A minibinder against a Flavobacterium DUF4258 domain-containing protein

The starting design is a helical minibinder of 94 residues that lies across strands and neighboring loops of its target, a DUF4258 domain-containing protein from Flavobacterium. All structures and binding outcomes here are computed predictions, and none has been measured.

Target sequence: MITKEEAHDILKKYLGKKRRDYITISPVNEIQLKENKKILYGDYESEYLTVYIARYSALWGMEERGVVVYIAAETGDVLYSLSSHGWVEELE

Starting design: GREEIMVELLREFLRKLGIGFPEELLRAWVEEEPEDAAEDILYLLEAAGLSKIANDPAFRAKLEFFLKKSEEGEPVIEKSAEELIEAAEKLLSQ

Predicted complex (target, then binder):
Amino acid sequence: MITKEEAHDILKKYLGKKRRDYITISPVNEIQLKENKKILYGDYESEYLTVYIARYSALWGMEERGVVVYIAAETGDVLYSLSSHGWVEELE
Amino acid sequence: GREEIMVELLREFLRKLGIGFPEELLRAWVEEEPEDAAEDILYLLEAAGLSKIANDPAFRAKLEFFLKKSEEGEPVIEKSAEELIEAAEKLLSQ
């Protein structure tokens, strides 16, 4: 299982790969671990995984918007995200 | 049926808070265990800058109650959604 530090680094790399400039990003101590999370979207849809839950914010136009990101704790895969304006981003 | 009403009421609730969301994911939350769906919704509220609502235990209890699939029918579901909206608005006014 990856650590919270590794999950934090994974999120930063993912956002860099997407060329997404973030305003805020969850520090390591704010990343949460949840066991047996039902995955709601993407390749793992309907599976139950242990996940890290992290957040970032970024500008969409002139507005700062928050995003929740689910990261598989066993693999480090970025699974899916939920935007405060209701967008779900395909990951990978 | 009840699920369609719950989806619509959940959409209306989130819309009042400035959150638009795809119907497919709203339906997934309605079909999920209420405690798990509530947790996702609370994470989203926190990300949206609504931590005062997201971290209120009474609000969480009302959200979980709304998400339960009740045998009591549409008026109970609608009243539950109204109470949820009222609770959120009260917290925002503080």

The binder's helix 3 rests on the strands. Its Y43, L44 and A47 cover a largely nonpolar patch including the target's I53, G66, V68 and L82, while its E39, D40 and E46 pair with the target's K34, K37 and R55. Helix 2 reaches the target's L40, Y41 and V88, and the loop before it runs along the target's S84 to G86. This is the first working design, the best so far, on which each trial is built and against which it is compared.

Trial 1. D40→Q + L44→R. In helix 3, D40 forms a salt bridge with the target's K37 and a hydrogen bond to its Y70, while L44 lies against the target's L82 and S83. Predicted binding is sharply reduced, and no reliable pose emerges. Losing a charge pair and pushing arginine into a nonpolar patch could each be responsible.

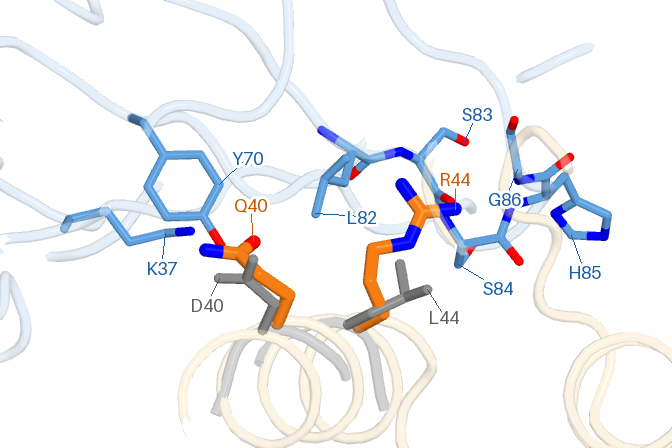
D40→Q + L44→R, overlaid on the earlier pose near the target's K37, Y70 and L82, with old side chains gray, new ones orange and target residues blue. Each close-up shows one of several predicted models, with close polar atoms joined by dashes; some don't hold up in repeat predictions, and the text doesn't count them.

Trial 2. E39→D + I77→A. E39 in helix 3 pairs with the target's K34; I77 in helix 6 has no lasting target contact. Predicted binding is greatly improved, and this becomes the working design. D39 keeps the salt bridge, the binder's Y43 gains contact with the target's Q32 and a backbone hydrogen bond to R55, and the binder's E46 settles against R55. The shorter acid may seat helix 3 better, though an indirect effect of A77 cannot be excluded.

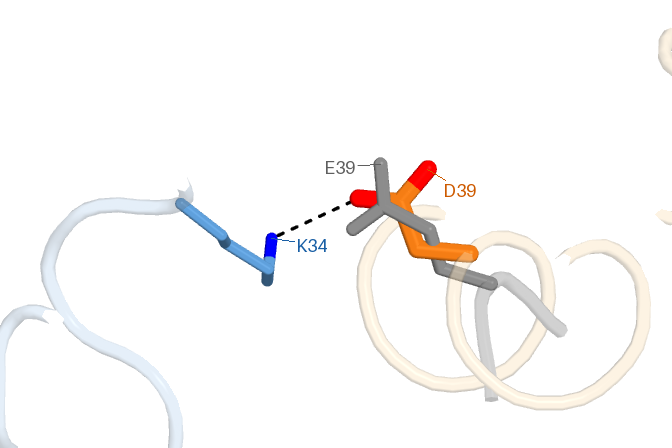
E39→D beside the target's K34.

Trial 3. F21→H + A28→G. The loop residue F21 leans on the target's L82 and G86, and A28 in helix 2 grazes its L40. The pair improves predicted binding and is carried forward. H21 makes a backbone-to-backbone hydrogen bond with the target's H85, while G28 only brushes the target. The binder's E24 now reaches the target's Y41 and V88, and its L25 meets G86. Smaller side chains may let this segment settle closer.

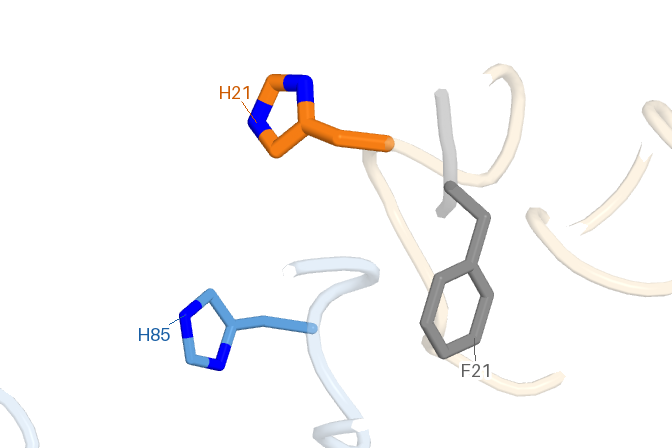
F21→H near the target's H85, with the old binder overlaid on the new pose.

Trial 4. E24→Q + D36→E. E24 in helix 2 has a backbone hydrogen bond to the target's Y41, touches V88 and sits near the like-charged E90. D36 in helix 3 pairs with the target's K34. Predicted binding is strongly reduced. Yet Q24 keeps those contacts without the repulsion and adds a hydrogen bond to V88's backbone, and E36 keeps its salt bridge. The binder's E31 loses a backbone hydrogen bond to the target's K38, but the contacts do not explain so large a drop.

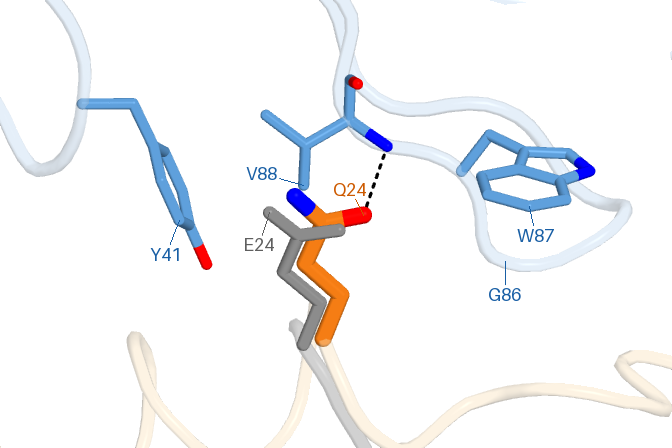
E24→Q beside the target's Y41 and V88.

Trial 5. I19→R + L25→Q + E31→D + Y43→F. The binder's I19 touches the target's S84, L25 covers L82 and G86, and E31 bonds to K38. Its Y43 spans the target's Q32, I53, V68 and Y70 and bonds to R55. The variant has no dependable pose, and predicted binding is heavily reduced. Making the nonpolar positions 19 and 25 polar is a plausible cause, but the mutations cannot be separated.

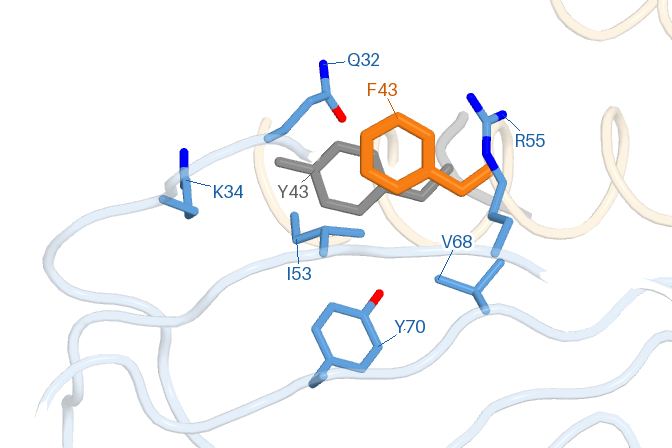
Y43→F among the target's Q32, I53, V68 and Y70.

Trial 6. I19→Y + L44→N. I19 rests on the target's S84, and L44 now contacts its V68, L82, S83 and S84. Predicted binding is greatly reduced, with no trustworthy placement of the binder. Asparagine probably suits the greasy V68 and L82 poorly, although the bulkier Y19 may contribute.

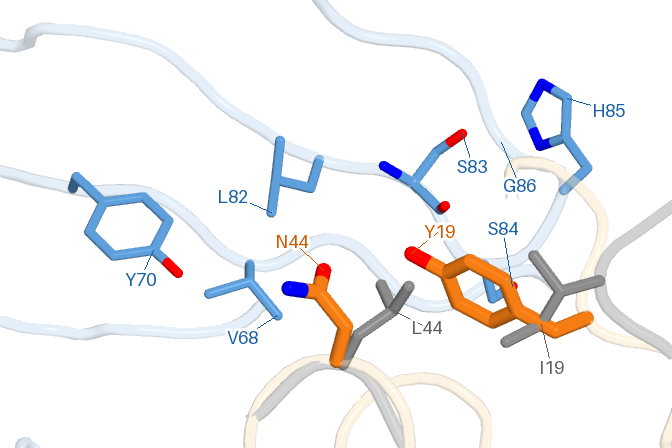
I19→Y + L44→N, overlaid on the earlier pose near the target's V68, L82 and S84.

Trial 7. Y43→I + L44→Y. These helix 3 neighbors cover the target's strands, Y43 around I53 and Y70, L44 around V68 and L82. Predicted binding is essentially unchanged, so the working design stays. I43 retains only the target's I53 and V68. Y44 keeps contact with the target's L82 and hydrogen-bonds to the backbone of S83, S84 and G86. These bonds may offset the lost coverage, along with lost contacts at the binder's I19, E46 and A47.

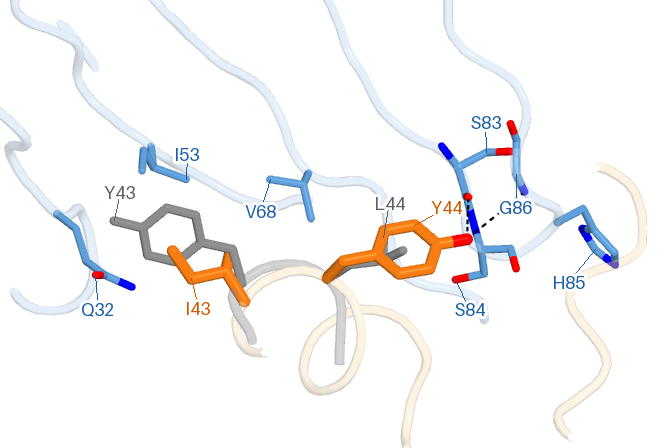
Y43→I + L44→Y with the target's I53, V68 and S83 to G86.

Trial 8. D39→G + L44→F. D39 holds a salt bridge to the target's K34, and L44 sits on the patch around its V68 and L82. The result is a large reduction in predicted binding. G39 makes no lasting contact, F44 touches only the target's S83 and S84, and the binder's Y43 loses its hold on R55 and Y70. Phenylalanine lacks the hydroxyl that may make tyrosine tolerable here, and glycine both removes a charge and may loosen the helix.

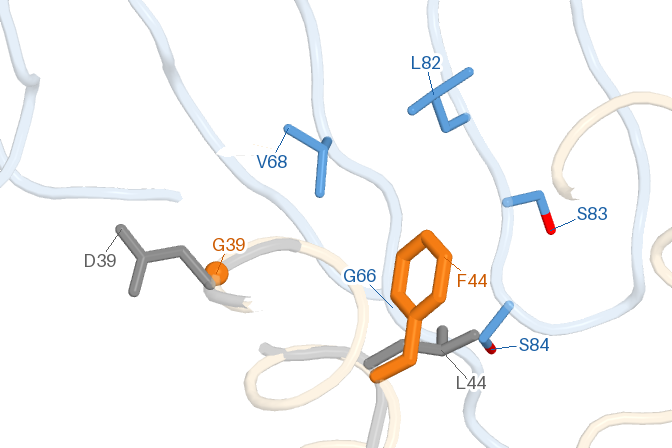
D39→G + L44→F, showing the target's V68, L82, S83 and S84, with the old binder overlaid on the new pose.

Trial 9. E12→L + Y43→I + L44→Y + E46→K. E12 in helix 1 has no regular target contact, Y43 and L44 cover the nonpolar patch, and E46 lies against the target's R55. Predicted binding is reduced. I43 and Y44 behave as in trial 7, which points to the other mutations. Neither L12 nor K46 holds on to the target; lysine is the likelier culprit, since it brings positive charge near R55.

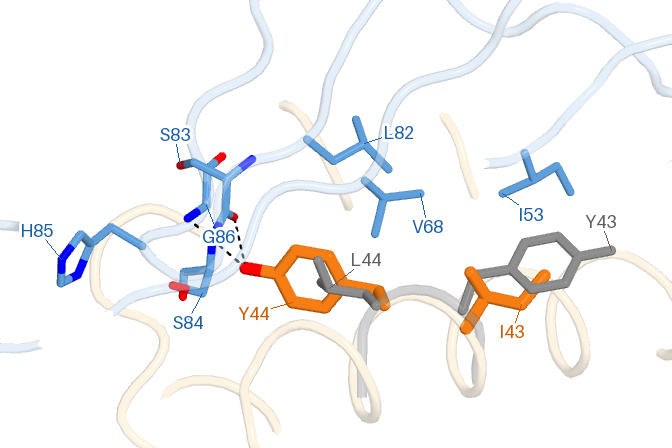
Y43→I + L44→Y near the target's I53, V68 and L82 to G86.

Trial 10. L25→I + A47→G. L25 in helix 2 contacts the target's L82 and G86, and A47 in helix 3 nestles against its R55 and G66. Here predicted binding is much reduced. I25 shifts toward the target's L40 and Y41, and G47 makes a backbone bond with G66. The binder's H21 and E24 lose their hydrogen bonds to the target's H85 and Y41. A displaced helix 2 or the missing alanine methyl could account for the loss.

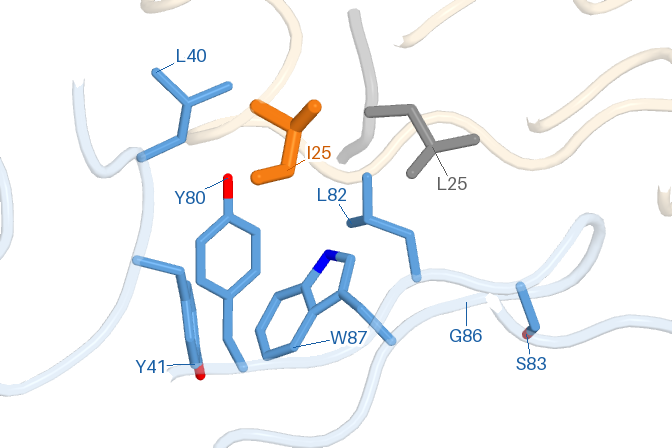
L25→I among the target's L40, Y41, L82 and G86.

Trial 11. Y43→E + A47→D. Y43 covers the target's I53, V68 and Y70, and A47 fits against its R55 and G66. No credible pose is found, and predicted binding is severely reduced. Despite the nearby R55, burying acids on this largely nonpolar surface probably costs too much in lost contact with water.

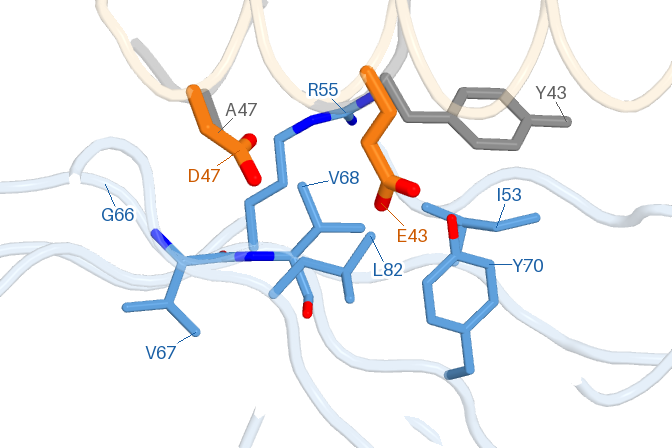
Y43→E + A47→D, overlaid on the earlier pose near the target's I53, R55, G66 and V68.

Trial 12. E24→F + L25→Y + W29→M + A47→D. In helix 2, E24 meets the target's Y41 and V88, L25 meets L82 and G86, and W29 skims L40 and L82. A47 faces the target's R55 and G66. Predicted binding is steeply reduced, leaving the pose uncertain. D47 recurs from trial 11, but crowding by the new aromatic rings is also possible.

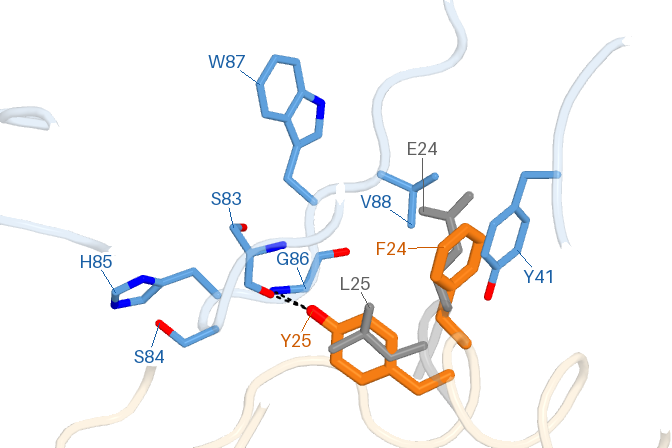
E24→F + L25→Y near the target's Y41, G86 and V88.

Trial 13. G20→A + L25→V. The loop residue G20 grazes the target's H85, and L25 lies on its L82 and G86. Predicted binding stays about the same, and neither mutation is kept. A20 remains peripheral, while V25 preserves leucine's contacts and adds a backbone hydrogen bond to the target's Y41. A smaller aliphatic residue appears to fit, so branching near the backbone alone seems unlikely to explain trial 10.

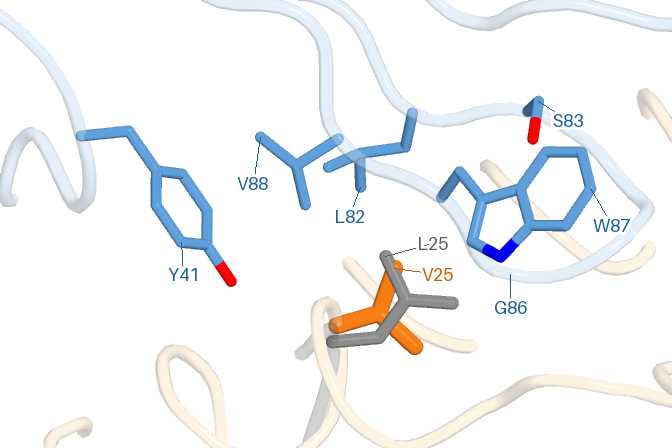
L25→V beside the target's Y41, L82 and G86.

Trial 14. E24→R + E46→K. E24 touches the target's Y41 and V88 near its E90, and E46 rests against the target's R55. These charge reversals greatly reduce predicted binding. R24 lies on the target's Y41 and pairs with its E45, while K46 stays against R55. The binder's I19, H21 and Y43 lose interactions with the target's S84, H85 and R55. Repulsion at K46 would fit trial 9, though R24 may also pull helix 2 out of place.

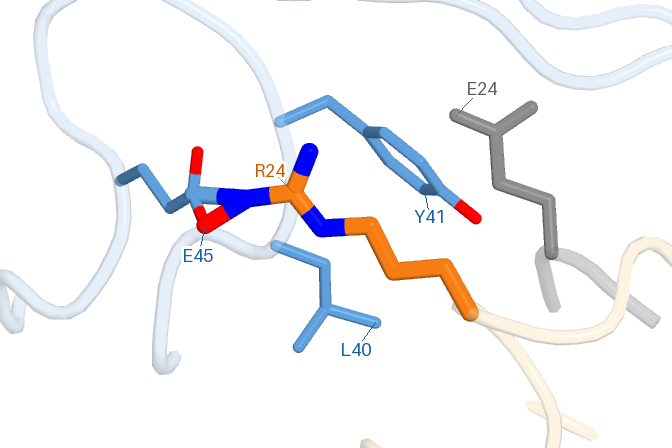
E24→R with the target's Y41 and E45, the old binder overlaid on the new pose.

Trial 15. G20→E + E23→D + E24→R + E31→T. G20 brushes the target's H85, and E23 has no persistent contact. E24 sits by the target's Y41, V88 and E90, and E31 has a backbone hydrogen bond to its K38. Predicted binding is improved, making this the working design. E20 forms a salt bridge with the target's R65, despite the nearby E63. R24 now pairs with the target's E90 and keeps the bond to Y41; T31 keeps the bond to K38, and D23 stays out of contact. The new charge pairs probably help, though no mutation is isolated, and trial 14 shows that R24's effect may depend on its company.

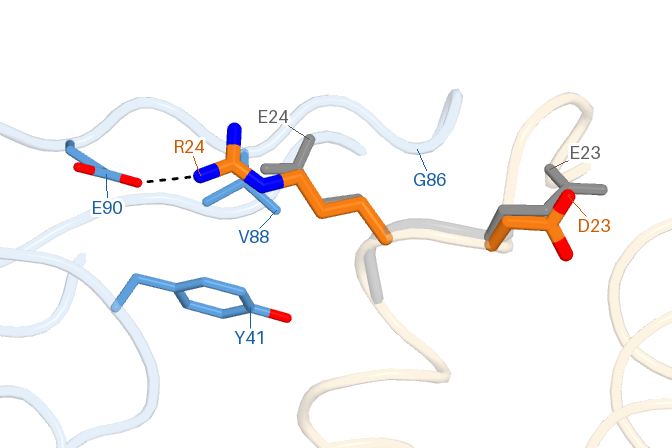
E23→D + E24→R near the target's Y41, V88 and E90.

Trial 16. E20→K + L44→A. E20 pairs with the target's R65, and L44 covers its V68 and L82. Predicted binding is reduced by a wide margin. K20 only skims the target's E63 and H85, A44 scarcely reaches V68, and the binder's A47 loses contact with R55. The lost salt bridge and an underfilled nonpolar patch may both matter.

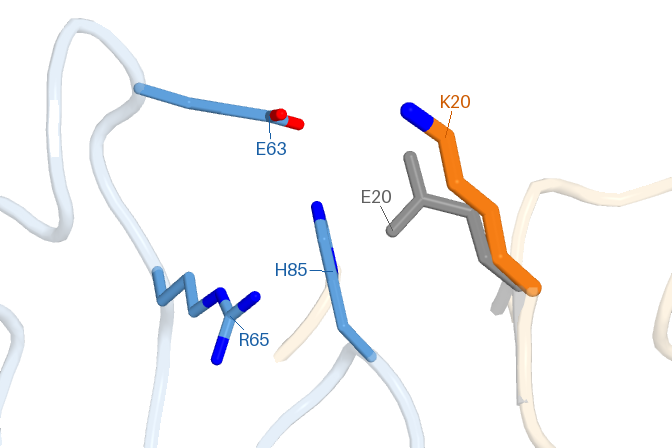
E20→K near the target's E63, R65 and H85.

Trial 17. E20→K + L25→P + D40→I + L44→N. The binder's E20 pairs with the target's R65, and its L25 contacts Y41, L82 and G86. Its D40 engages the target's K37 and Y70, and its L44 covers V68 and L82. Predicted binding is drastically reduced, and the pose is unresolved. Lost charge pairs, a proline within helix 2 and a polar residue at 44 are all plausible causes.

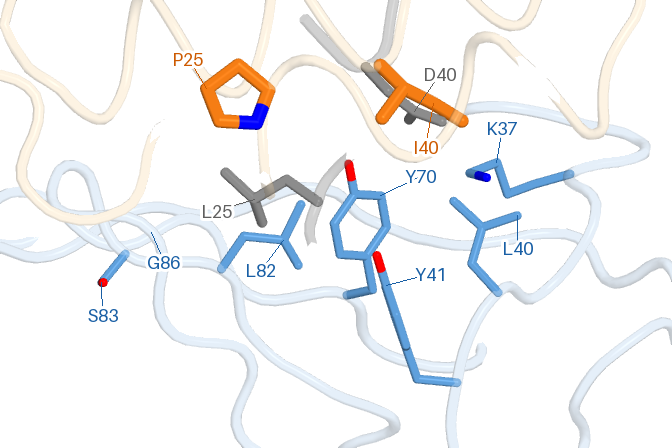
L25→P + D40→I, overlaid on the earlier pose near the target's K37, Y41, Y70 and L82.

The best design overall comes from trial 15 and carries G20→E + F21→H + E23→D + E24→R + A28→G + E31→T + E39→D + I77→A. Its predicted binding is greatly improved over the start, and its interface is modelled with confidence.

Final design: GREEIMVELLREFLRKLGIEHPDRLLRGWVTEEPEDAADDILYLLEAAGLSKIANDPAFRAKLEFFLKKSEEGEPVAEKSAEELIEAAEKLLSQ

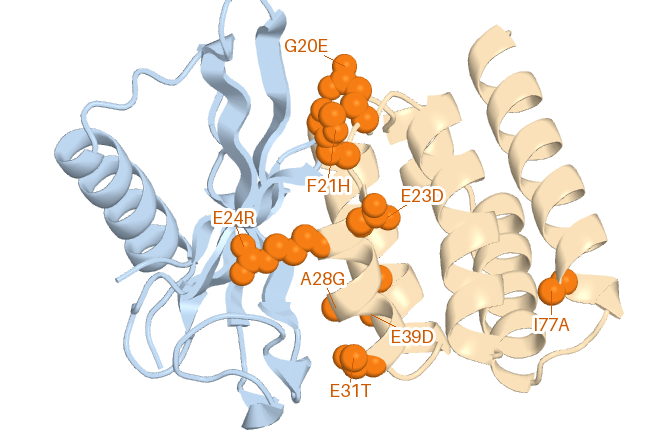
The final complex, with the target pale blue, the binder pale orange and the side chains that differ from the start as orange spheres.

Against this target, the predictions favor a nonpolar center surrounded by matched charges, though every position was tested alongside others. The center is the binder's Y43, L44 and A47, over the target's I53, G66, V68 and L82. It suits a large hydrophobic side chain at 43, leucine at 44 and a small alanine at 47; I43 with Y44 is a comparable alternative. Position 25 suits leucine or valine against the target's L82 and G86.

Around that center, the predictions favor aspartates at binder positions 36, 39 and 40 for the target's K34 and K37, and glutamates at 46 and 20 for its R55 and R65. Arginine at 24 is favored when it reaches the target's E90. Backbone hydrogen bonds to the target's K38, Y41 and H85 secure the edges. They disfavor charged or small polar side chains in the center, shrinking L44 or A47, stripping the acids from helix 3, and lysine at 20 or 46.